Client: My target is an Hpt domain-containing protein from Pseudomonadota: MIDLARLGELREEVGSDDLVEAVELFCNEVEETLARIRSEDAGVTIEDFHFLKGSALNIGLSDVGRLCQEAEHEVRDGSLGGLAIQEIEKAFSDSRMALVTELARLNVTGR
My starting nanobody is: QVQLQESGGGLVQAGGSLRLSCAASGNSISRLIMGWYRQAPGKEREFVAAIWASGVANYADSVKGRFTISRDNAKNTVYLQMNSLKPEDTAVYYCASVNNNYWGQGTQVTVSS

The two are predicted to dock like this:
């Protein structure tokens, strides 16, 4: 679910004091994109799934990234992507809970 | 460094409500993820709820729909509103700063049947 090596790299890139803020920034980007996609007027595009994948992988959300990659492929093959969005939303929600635990653990091991 | 002090625990009948408070001092909590955890006798400490700096909240399945975490950054305080309490909610409840792994000393909640 969470790529701990990637979180560690992000911590080094932004500094320990800024890690959680950086993670929340990417989470907000994912949430904003998902909220726009849920609008019936906006729809979902291949570019949306590509953006979601990138944002998710930046903060180590491997399961979300995989689902986004699969969804990108399905839309390219003519699928509407509606079920993929539901799966992605569920995985992201679960990942937010897991992130709380893993961020706390990084501070303990970082002593 | 942040210091955390819980209050609001006590004895309540099943079906009742309690509101826990966590007052923070020493540093602002406005940019922190704040959480509530609980530990029943003989069990491991378990996650209850967390609130992100943005206000997004996460809940354990066992409390979803019954508990609400909130924050008041002006008062440097986090709350846990606990409704529809059950005997299995009996535990010591801890407030924590997730970013820094700082913990309060805990407040006892006892729910009688």
């Amino acid at each position: 679910m969470i790529d701990l090596a990637r979180l560690g790299e992000l911590r080094e890139e932004v500094g320990s004091d800024d890690l959680v803020e950086a993670v929340e920034l990417f989470c907000n980007e994912v949430e904003e994109t998902l909220a726009r996609i849920r609008s019936e007027d906006a729809g979902v595009t291949i570019e949306d799934f590509h953006f979601l994948k990138g944002s998710a992988l930046n903060i180590g959300l491997s399961d979300v990234g995989r689902l986004c990659q699969e969804a990108e492929h399905e839309v390219r093959d003519g699928s509407l992507g509606g079920l993929a969005i539901q799966e992605i939303e569920k995985a992201f929600s679960d990942s937010r809970m897991a992130l709380v635990t893993e961020l706390a653990r990084l501070n303990v091991t970082g002593r | 460094q942040v210091q955390l002090q819980e209050s609001g625990g006590g004895l309540v009948q099943a079906g009742g409500s309690l509101r826990l408070s966590c007052a923070a001092s020493g540093n602002s909590i406005s940019r922190l993820i704040m959480g509530w955890y609980r530990q029943a006798p003989g069990k491991e400490r378990e996650f209850v709820a967390a609130i992100w700096a943005s206000g997004v909240a996460n809940y354990a399945d066992s409390v979803k729909g019954r508990f609400t975490i909130s924050r008041d950054n002006a008062k440097n305080t986090v709350y846990l509103q606990m409704n529809s309490l059950k005997p299995e909610d009996t535990a010591v409840y801890y407030c924590a700063s997730v970013n820094n792994n700082y913990w309060g000393q805990g407040t006892q909640v006892t729910v009688s049947s």
How does it sit?

Consultant: Every structure and outcome here is predicted, with no binding measurements behind it. Numbering runs sequentially along each chain rather than by an antibody scheme.

The nanobody lies across a helical surface. In CDR2, W52 rests against target V23, E24, R96, L99 and V100, while A53 and S54 hydrogen-bond to target E24. In CDR1, I33 touches target V20 and R31 forms a salt bridge with target E21. Framework F47 meets target M97, and CDR3 reaches target A104, N107 and V108.

Client: Does I33M weaken or strengthen the binder's grip?

Consultant: It greatly strengthens the predicted grip. Methionine keeps the contact with target V20 and also reaches V100, suggesting that a longer, flexible chain bridges these nonpolar residues better. Binder F47 and N58 also gain target V100, though V98 loses it, and W52 gains target L103. This mutant becomes the current lead.

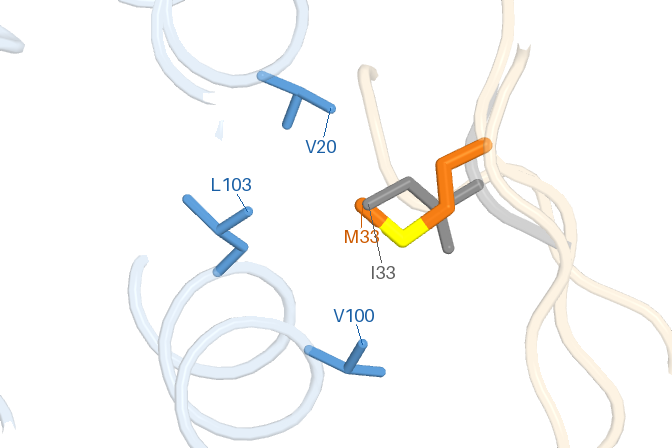
I33M beside target V20, V100 and L103, with the old side chain gray, the new one orange and target residues blue. In every panel, a dashed line is a polar contact in that particular model; the description keeps to bonds found in a majority of the models.

Client: Does M33F damage binding?

Consultant: It does; predicted binding suffers badly. Where methionine spans target V20 and V100, phenylalanine leaves the binder with no reliable placement. A rigid ring may be too bulky here.

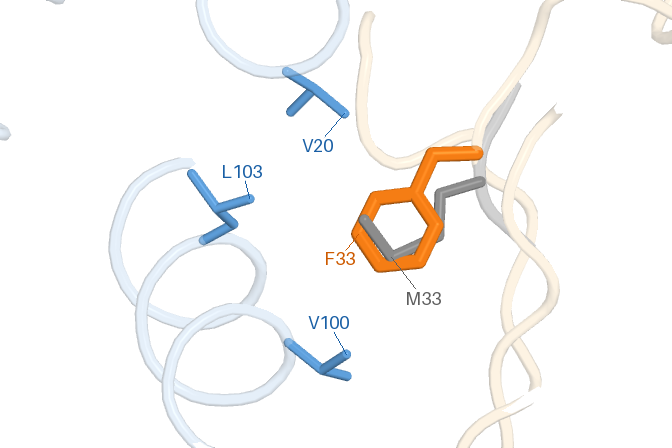
M33F beside target V20, V100 and L103.

Client: Would N101D in CDR3 be a step backward?

Consultant: Yes, modelled binding worsens. Asparagine only grazes target N107, T109 and R111. Aspartate gains a salt bridge and a backbone hydrogen bond to R111, but binder W52 loses target L103. A charge pair on a loop may be too little compensation.

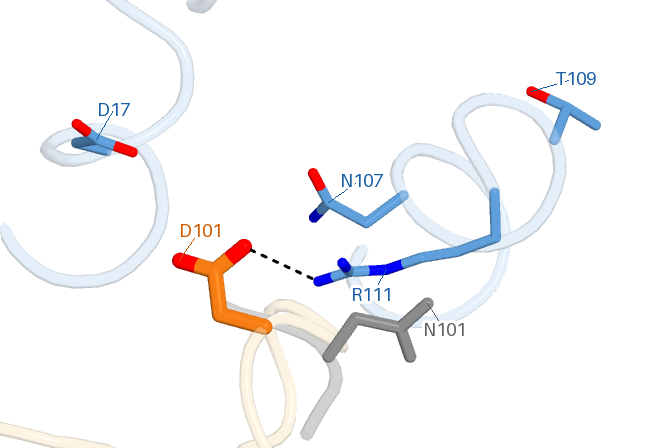
N101D with target D17, N107, T109 and R111.

Client: Is N100G a gain, a loss or neutral?

Consultant: A large predicted loss. This CDR3 asparagine has no lasting target contact, yet the glycine mutant finds no convincing fit. Glycine may make the loop too flexible.

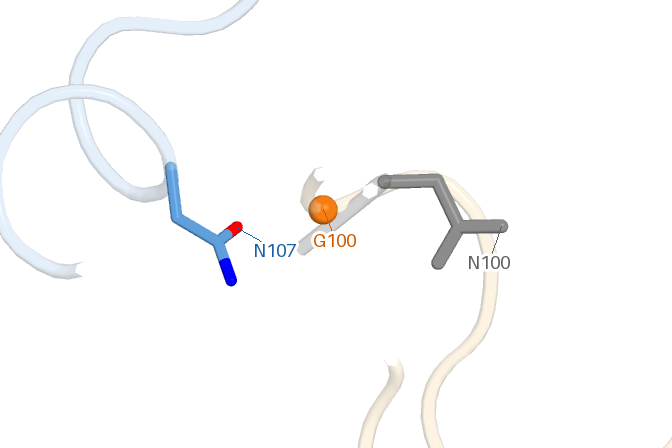
N100G near target N107.

Client: Does V98Q loosen or tighten the grip?

Consultant: It loosens the computed grip considerably. In the current lead, this CDR3 valine lies against target L103 and A104. Glutamine instead hydrogen-bonds to the backbone of target V100, and through its own backbone to target N107. Those bonds apparently cannot replace nonpolar packing.

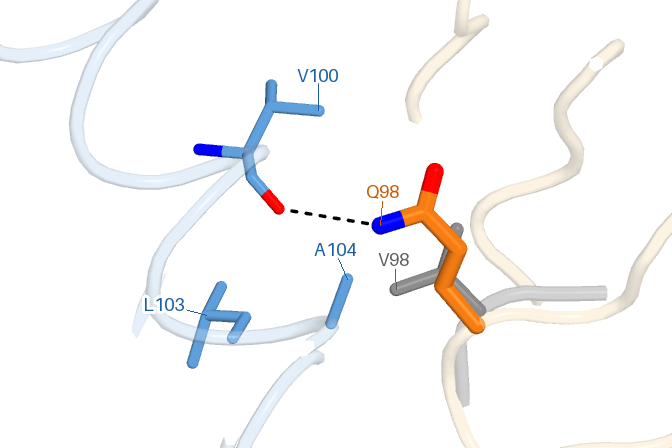
V98Q with target V100, L103 and A104.

Client: Assess whether N100D harms binding.

Consultant: It does; binding is expected to suffer. Asparagine has no steady partner, and aspartate merely brushes target N107 and R111. These contacts do not explain the decline.

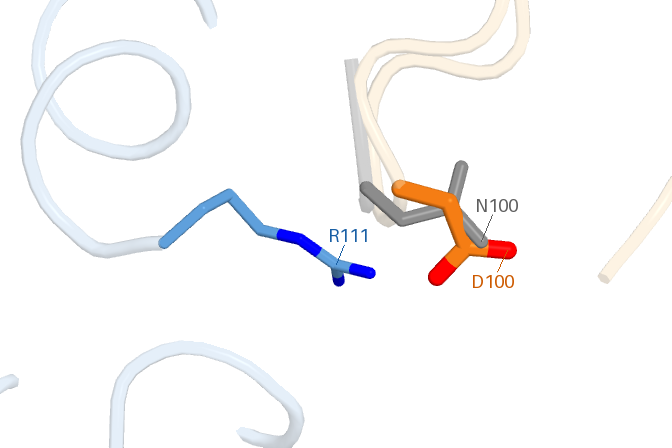
N100D near target R111.

Client: Would A53R set the binder back?

Consultant: Yes, predicted binding worsens sharply. Alanine's backbone hydrogen-bonds to target E24, whereas the arginine mutant has no dependable docking position. Despite the acidic residues nearby, there may be no room for so long a side chain.

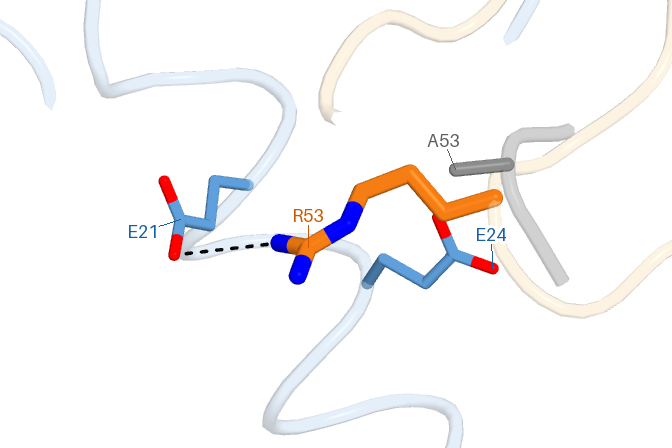
A53R beside target E21 and E24.

Client: How would you label N58M: gain, loss or neutral?

Consultant: A heavy loss in modelled binding. This CDR2 asparagine sits against target R96, M97 and V100, and with methionine no clear binding arrangement emerges. The site may need a compact polar group despite its greasy neighbours.

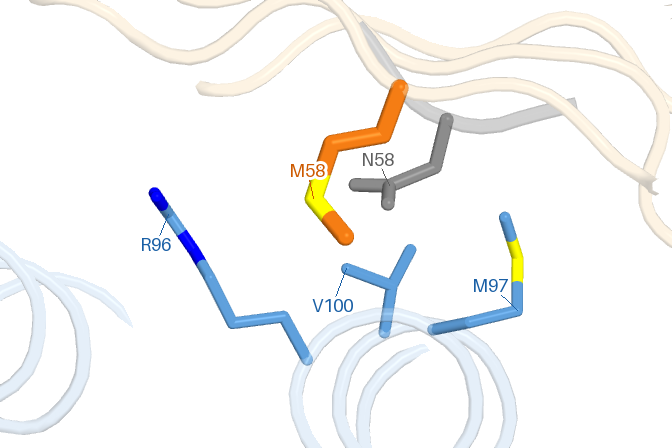
N58M with target R96, M97 and V100.

Client: Is the grip weaker or stronger with N99L?

Consultant: Much weaker, the predictions say. Asparagine in CDR3 touches target V20. Leucine might seem a natural partner for valine, but the binder's placement becomes uncertain, perhaps because the loop depends on asparagine's shape or polarity.

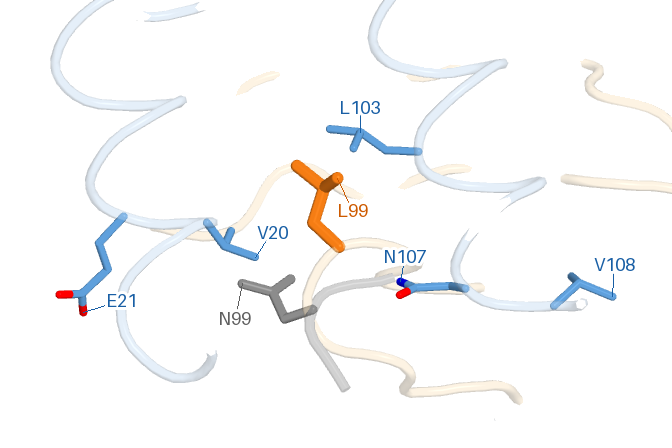
N99L among target V20, E21, L103, N107 and V108.

Client: Does A50G hurt binding?

Consultant: It does; computed binding suffers greatly. This CDR2 alanine rests on target V100, and glycine keeps no steady contact. Removing the methyl group probably leaves a gap and may loosen the backbone.

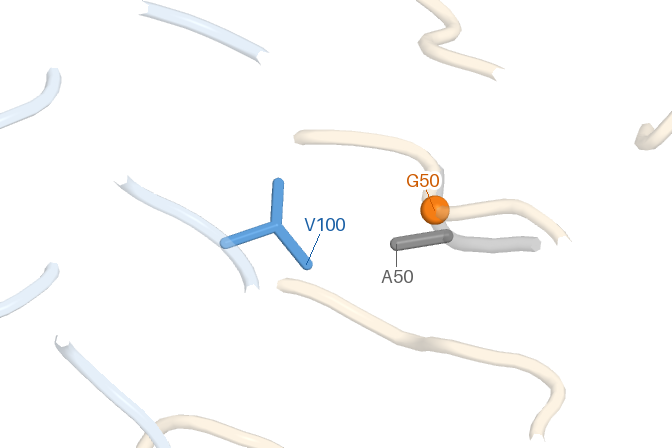
A50G beside target V100.

Client: Would W52Y be a step backward?

Consultant: Yes, a long one for predicted binding. Tyrosine retains target E24, V100 and L103 but gives up V23 and R96. The binder shifts: its Y37 gains target A104 and V108, while F47 leaves target M97 and V100, and A53 loses its bond to target E24. The new contacts seemingly fall short of the old.

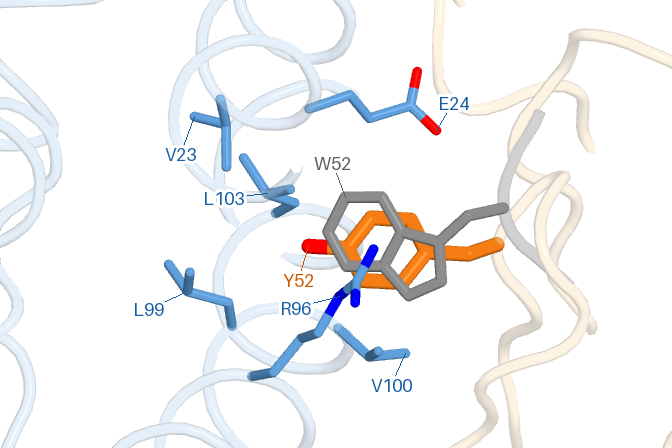
W52Y among target V23, E24, R96, L99, V100 and L103.

Client: Gain, loss or neutral for N100Y?

Consultant: Neutral, as modelled. Tyrosine reaches target D17 where asparagine has no regular partner, but binder M33 loses target V100. The changes may cancel, and the current lead keeps its asparagine.

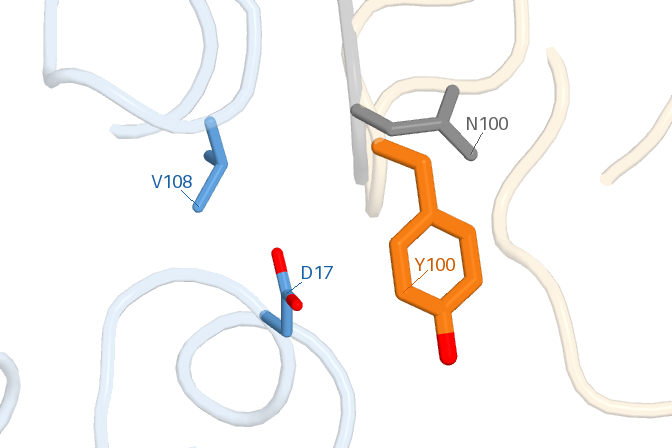
N100Y with target D17 and V108.

Client: Does N101F weaken or strengthen the hold?

Consultant: It weakens the predicted hold. Phenylalanine leans on target N107, which asparagine only skims, but binder W52 loses target L103 and V98 loses target A104. Accommodating the ring may disturb packing elsewhere.

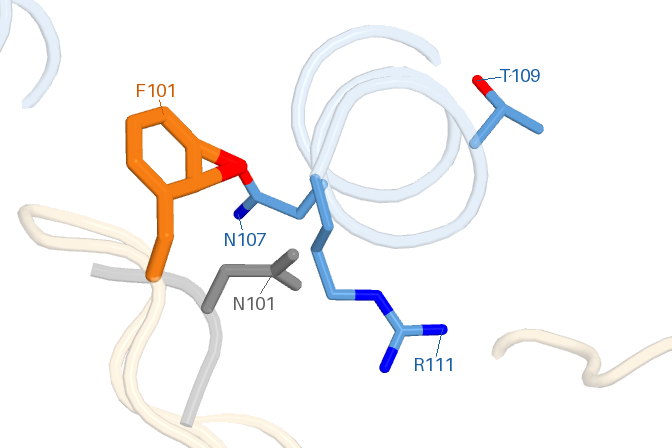
N101F near target N107, T109 and R111.

Client: Tell me whether V56Q damages binding.

Consultant: It does; expected binding falls steeply. Either side chain at this CDR2 position touches target R96. Target A104 passes from binder V98 to Y37, and binder N101 gains a hydrogen bond to the backbone of target N107. None of this clearly explains so large a drop.

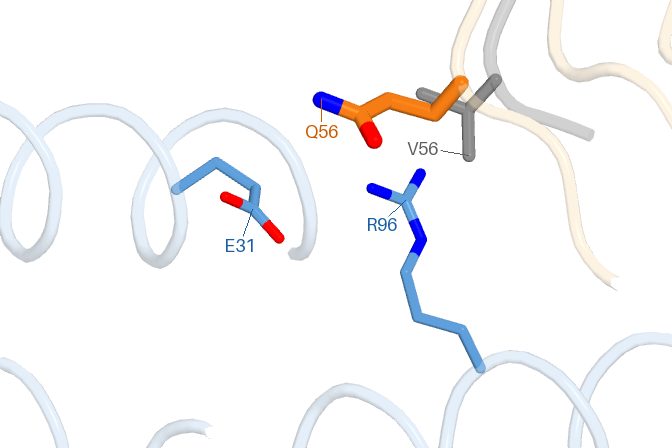
V56Q with target E31 and R96.

Client: Would N58L be a setback?

Consultant: Yes, modelled binding is far worse. Asparagine's fit against target R96, M97 and V100 gives way to an ill-defined complex. As with methionine, a larger nonpolar chain seems unsuitable.

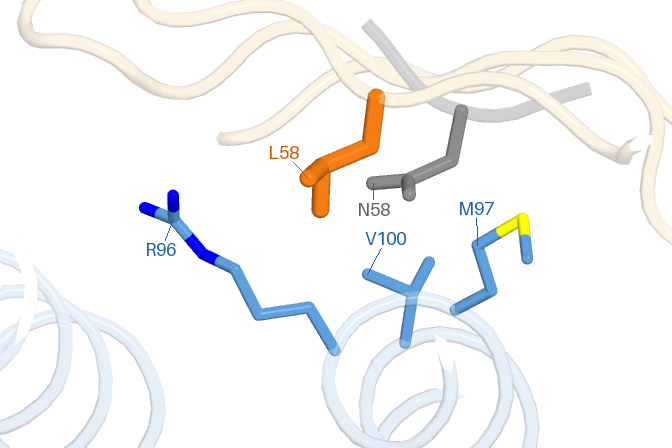
N58L beside target R96, M97 and V100.

Client: Label N99T as gain, loss or neutral.

Consultant: A large computed loss. Threonine keeps target V20, adds L103 and makes a backbone hydrogen bond to N107, while binder V98 trades target L103 for V100. The contacts offer no clear cause, though leucine's result also suggests a preference for asparagine.

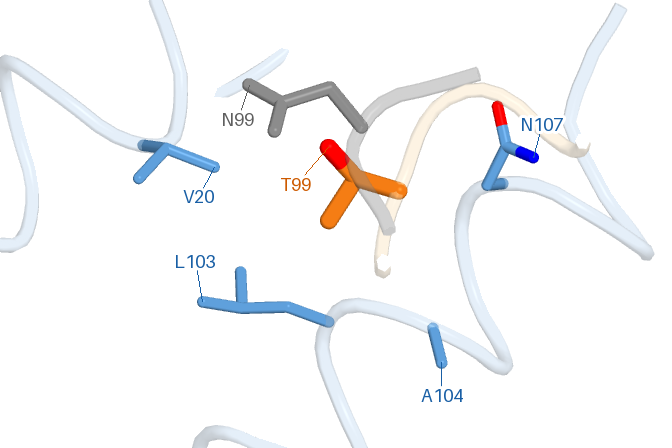
N99T with target V20, L103, A104 and N107, the old binder laid onto the new pose.

Client: Does W52M weaken or strengthen the grip?

Consultant: It strengthens the predicted grip. Methionine keeps target E24 and V100 while releasing V23, R96 and L103. The binder shifts, bringing M33 onto target L103 and A104 and letting Y37 hydrogen-bond to the backbone of A104. Binder F47 leaves target M97 and V100, and S54 loses a hydrogen bond to target E24.

Tyrosine produces some of the same changes, so the shift alone is unlikely to be the reason; flexible methionine may suit the new seating better. This mutant, carrying I33M too, becomes the current lead.

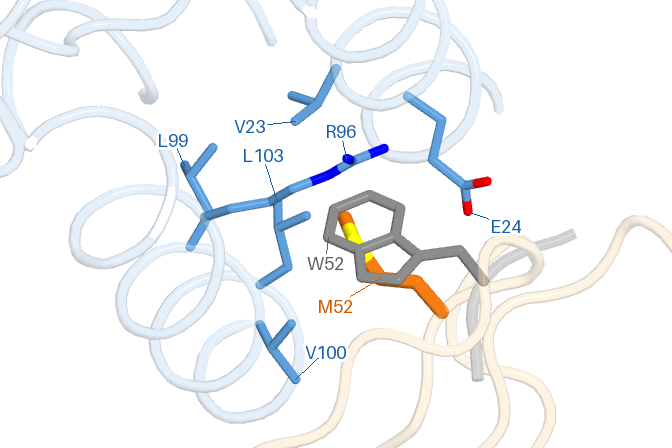
W52M among target V23, E24, R96, L99, V100 and L103.

Client: Does V98H damage binding in that design?

Consultant: It does; predicted binding suffers severely. Valine now touches target N107. Histidine lies against target V20 instead, and binder N99 loses that contact. Although binder M52 and S97 gain contacts, the larger polar ring may disrupt how CDR3 sits.

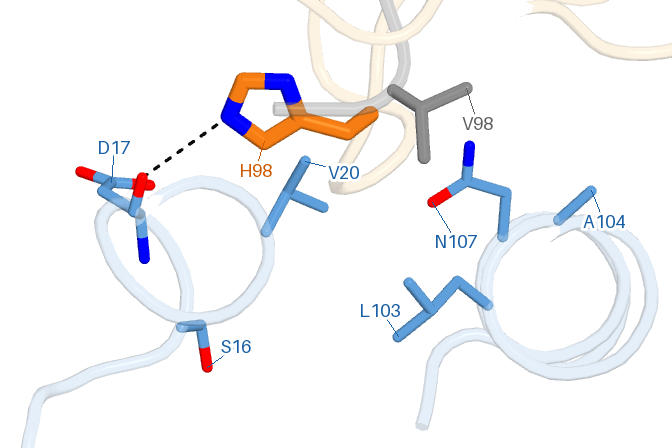
V98H among target S16, D17, V20, L103, A104 and N107.

Client: Which design is best overall?

Consultant: The one with I33M and W52M, predicted to bind far better than the start: QVQLQESGGGLVQAGGSLRLSCAASGNSISRLMMGWYRQAPGKEREFVAAIMASGVANYADSVKGRFTISRDNAKNTVYLQMNSLKPEDTAVYYCASVNNNYWGQGTQVTVSS

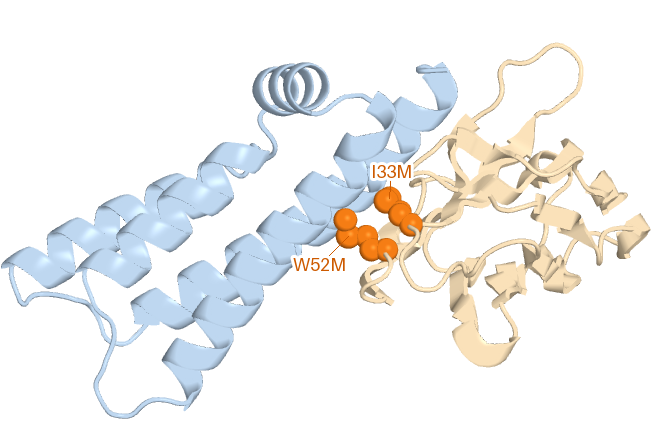
The final complex, target pale blue and binder pale orange, with I33M and W52M as orange spheres.

Client: What does this target want from a binder?

Consultant: The predictions favor flexible nonpolar side chains over the patch formed by target V20, V100, L103 and A104. In the confidently modelled final interface, binder M33 spans that patch and M52 covers target E24 and V100. Binder N58 hydrogen-bonds to target T101 and the backbone of M97. The framework contributes too: Y37 hydrogen-bonds to target A104 and N107, and F47 rests against target T101, A104 and R105.

Around these, the predictions favor keeping the binder's small A50 and A53, compact nonpolar V56 and V98, and asparagines at 58, 99 and 101, although most of that evidence comes from designs that still carry W52. Binder position 100 tolerates tyrosine but not glycine or aspartate. The predictions also argue against phenylalanine at 33, tyrosine at 52, and giving up nonpolar packing for an extra hydrogen bond or salt bridge.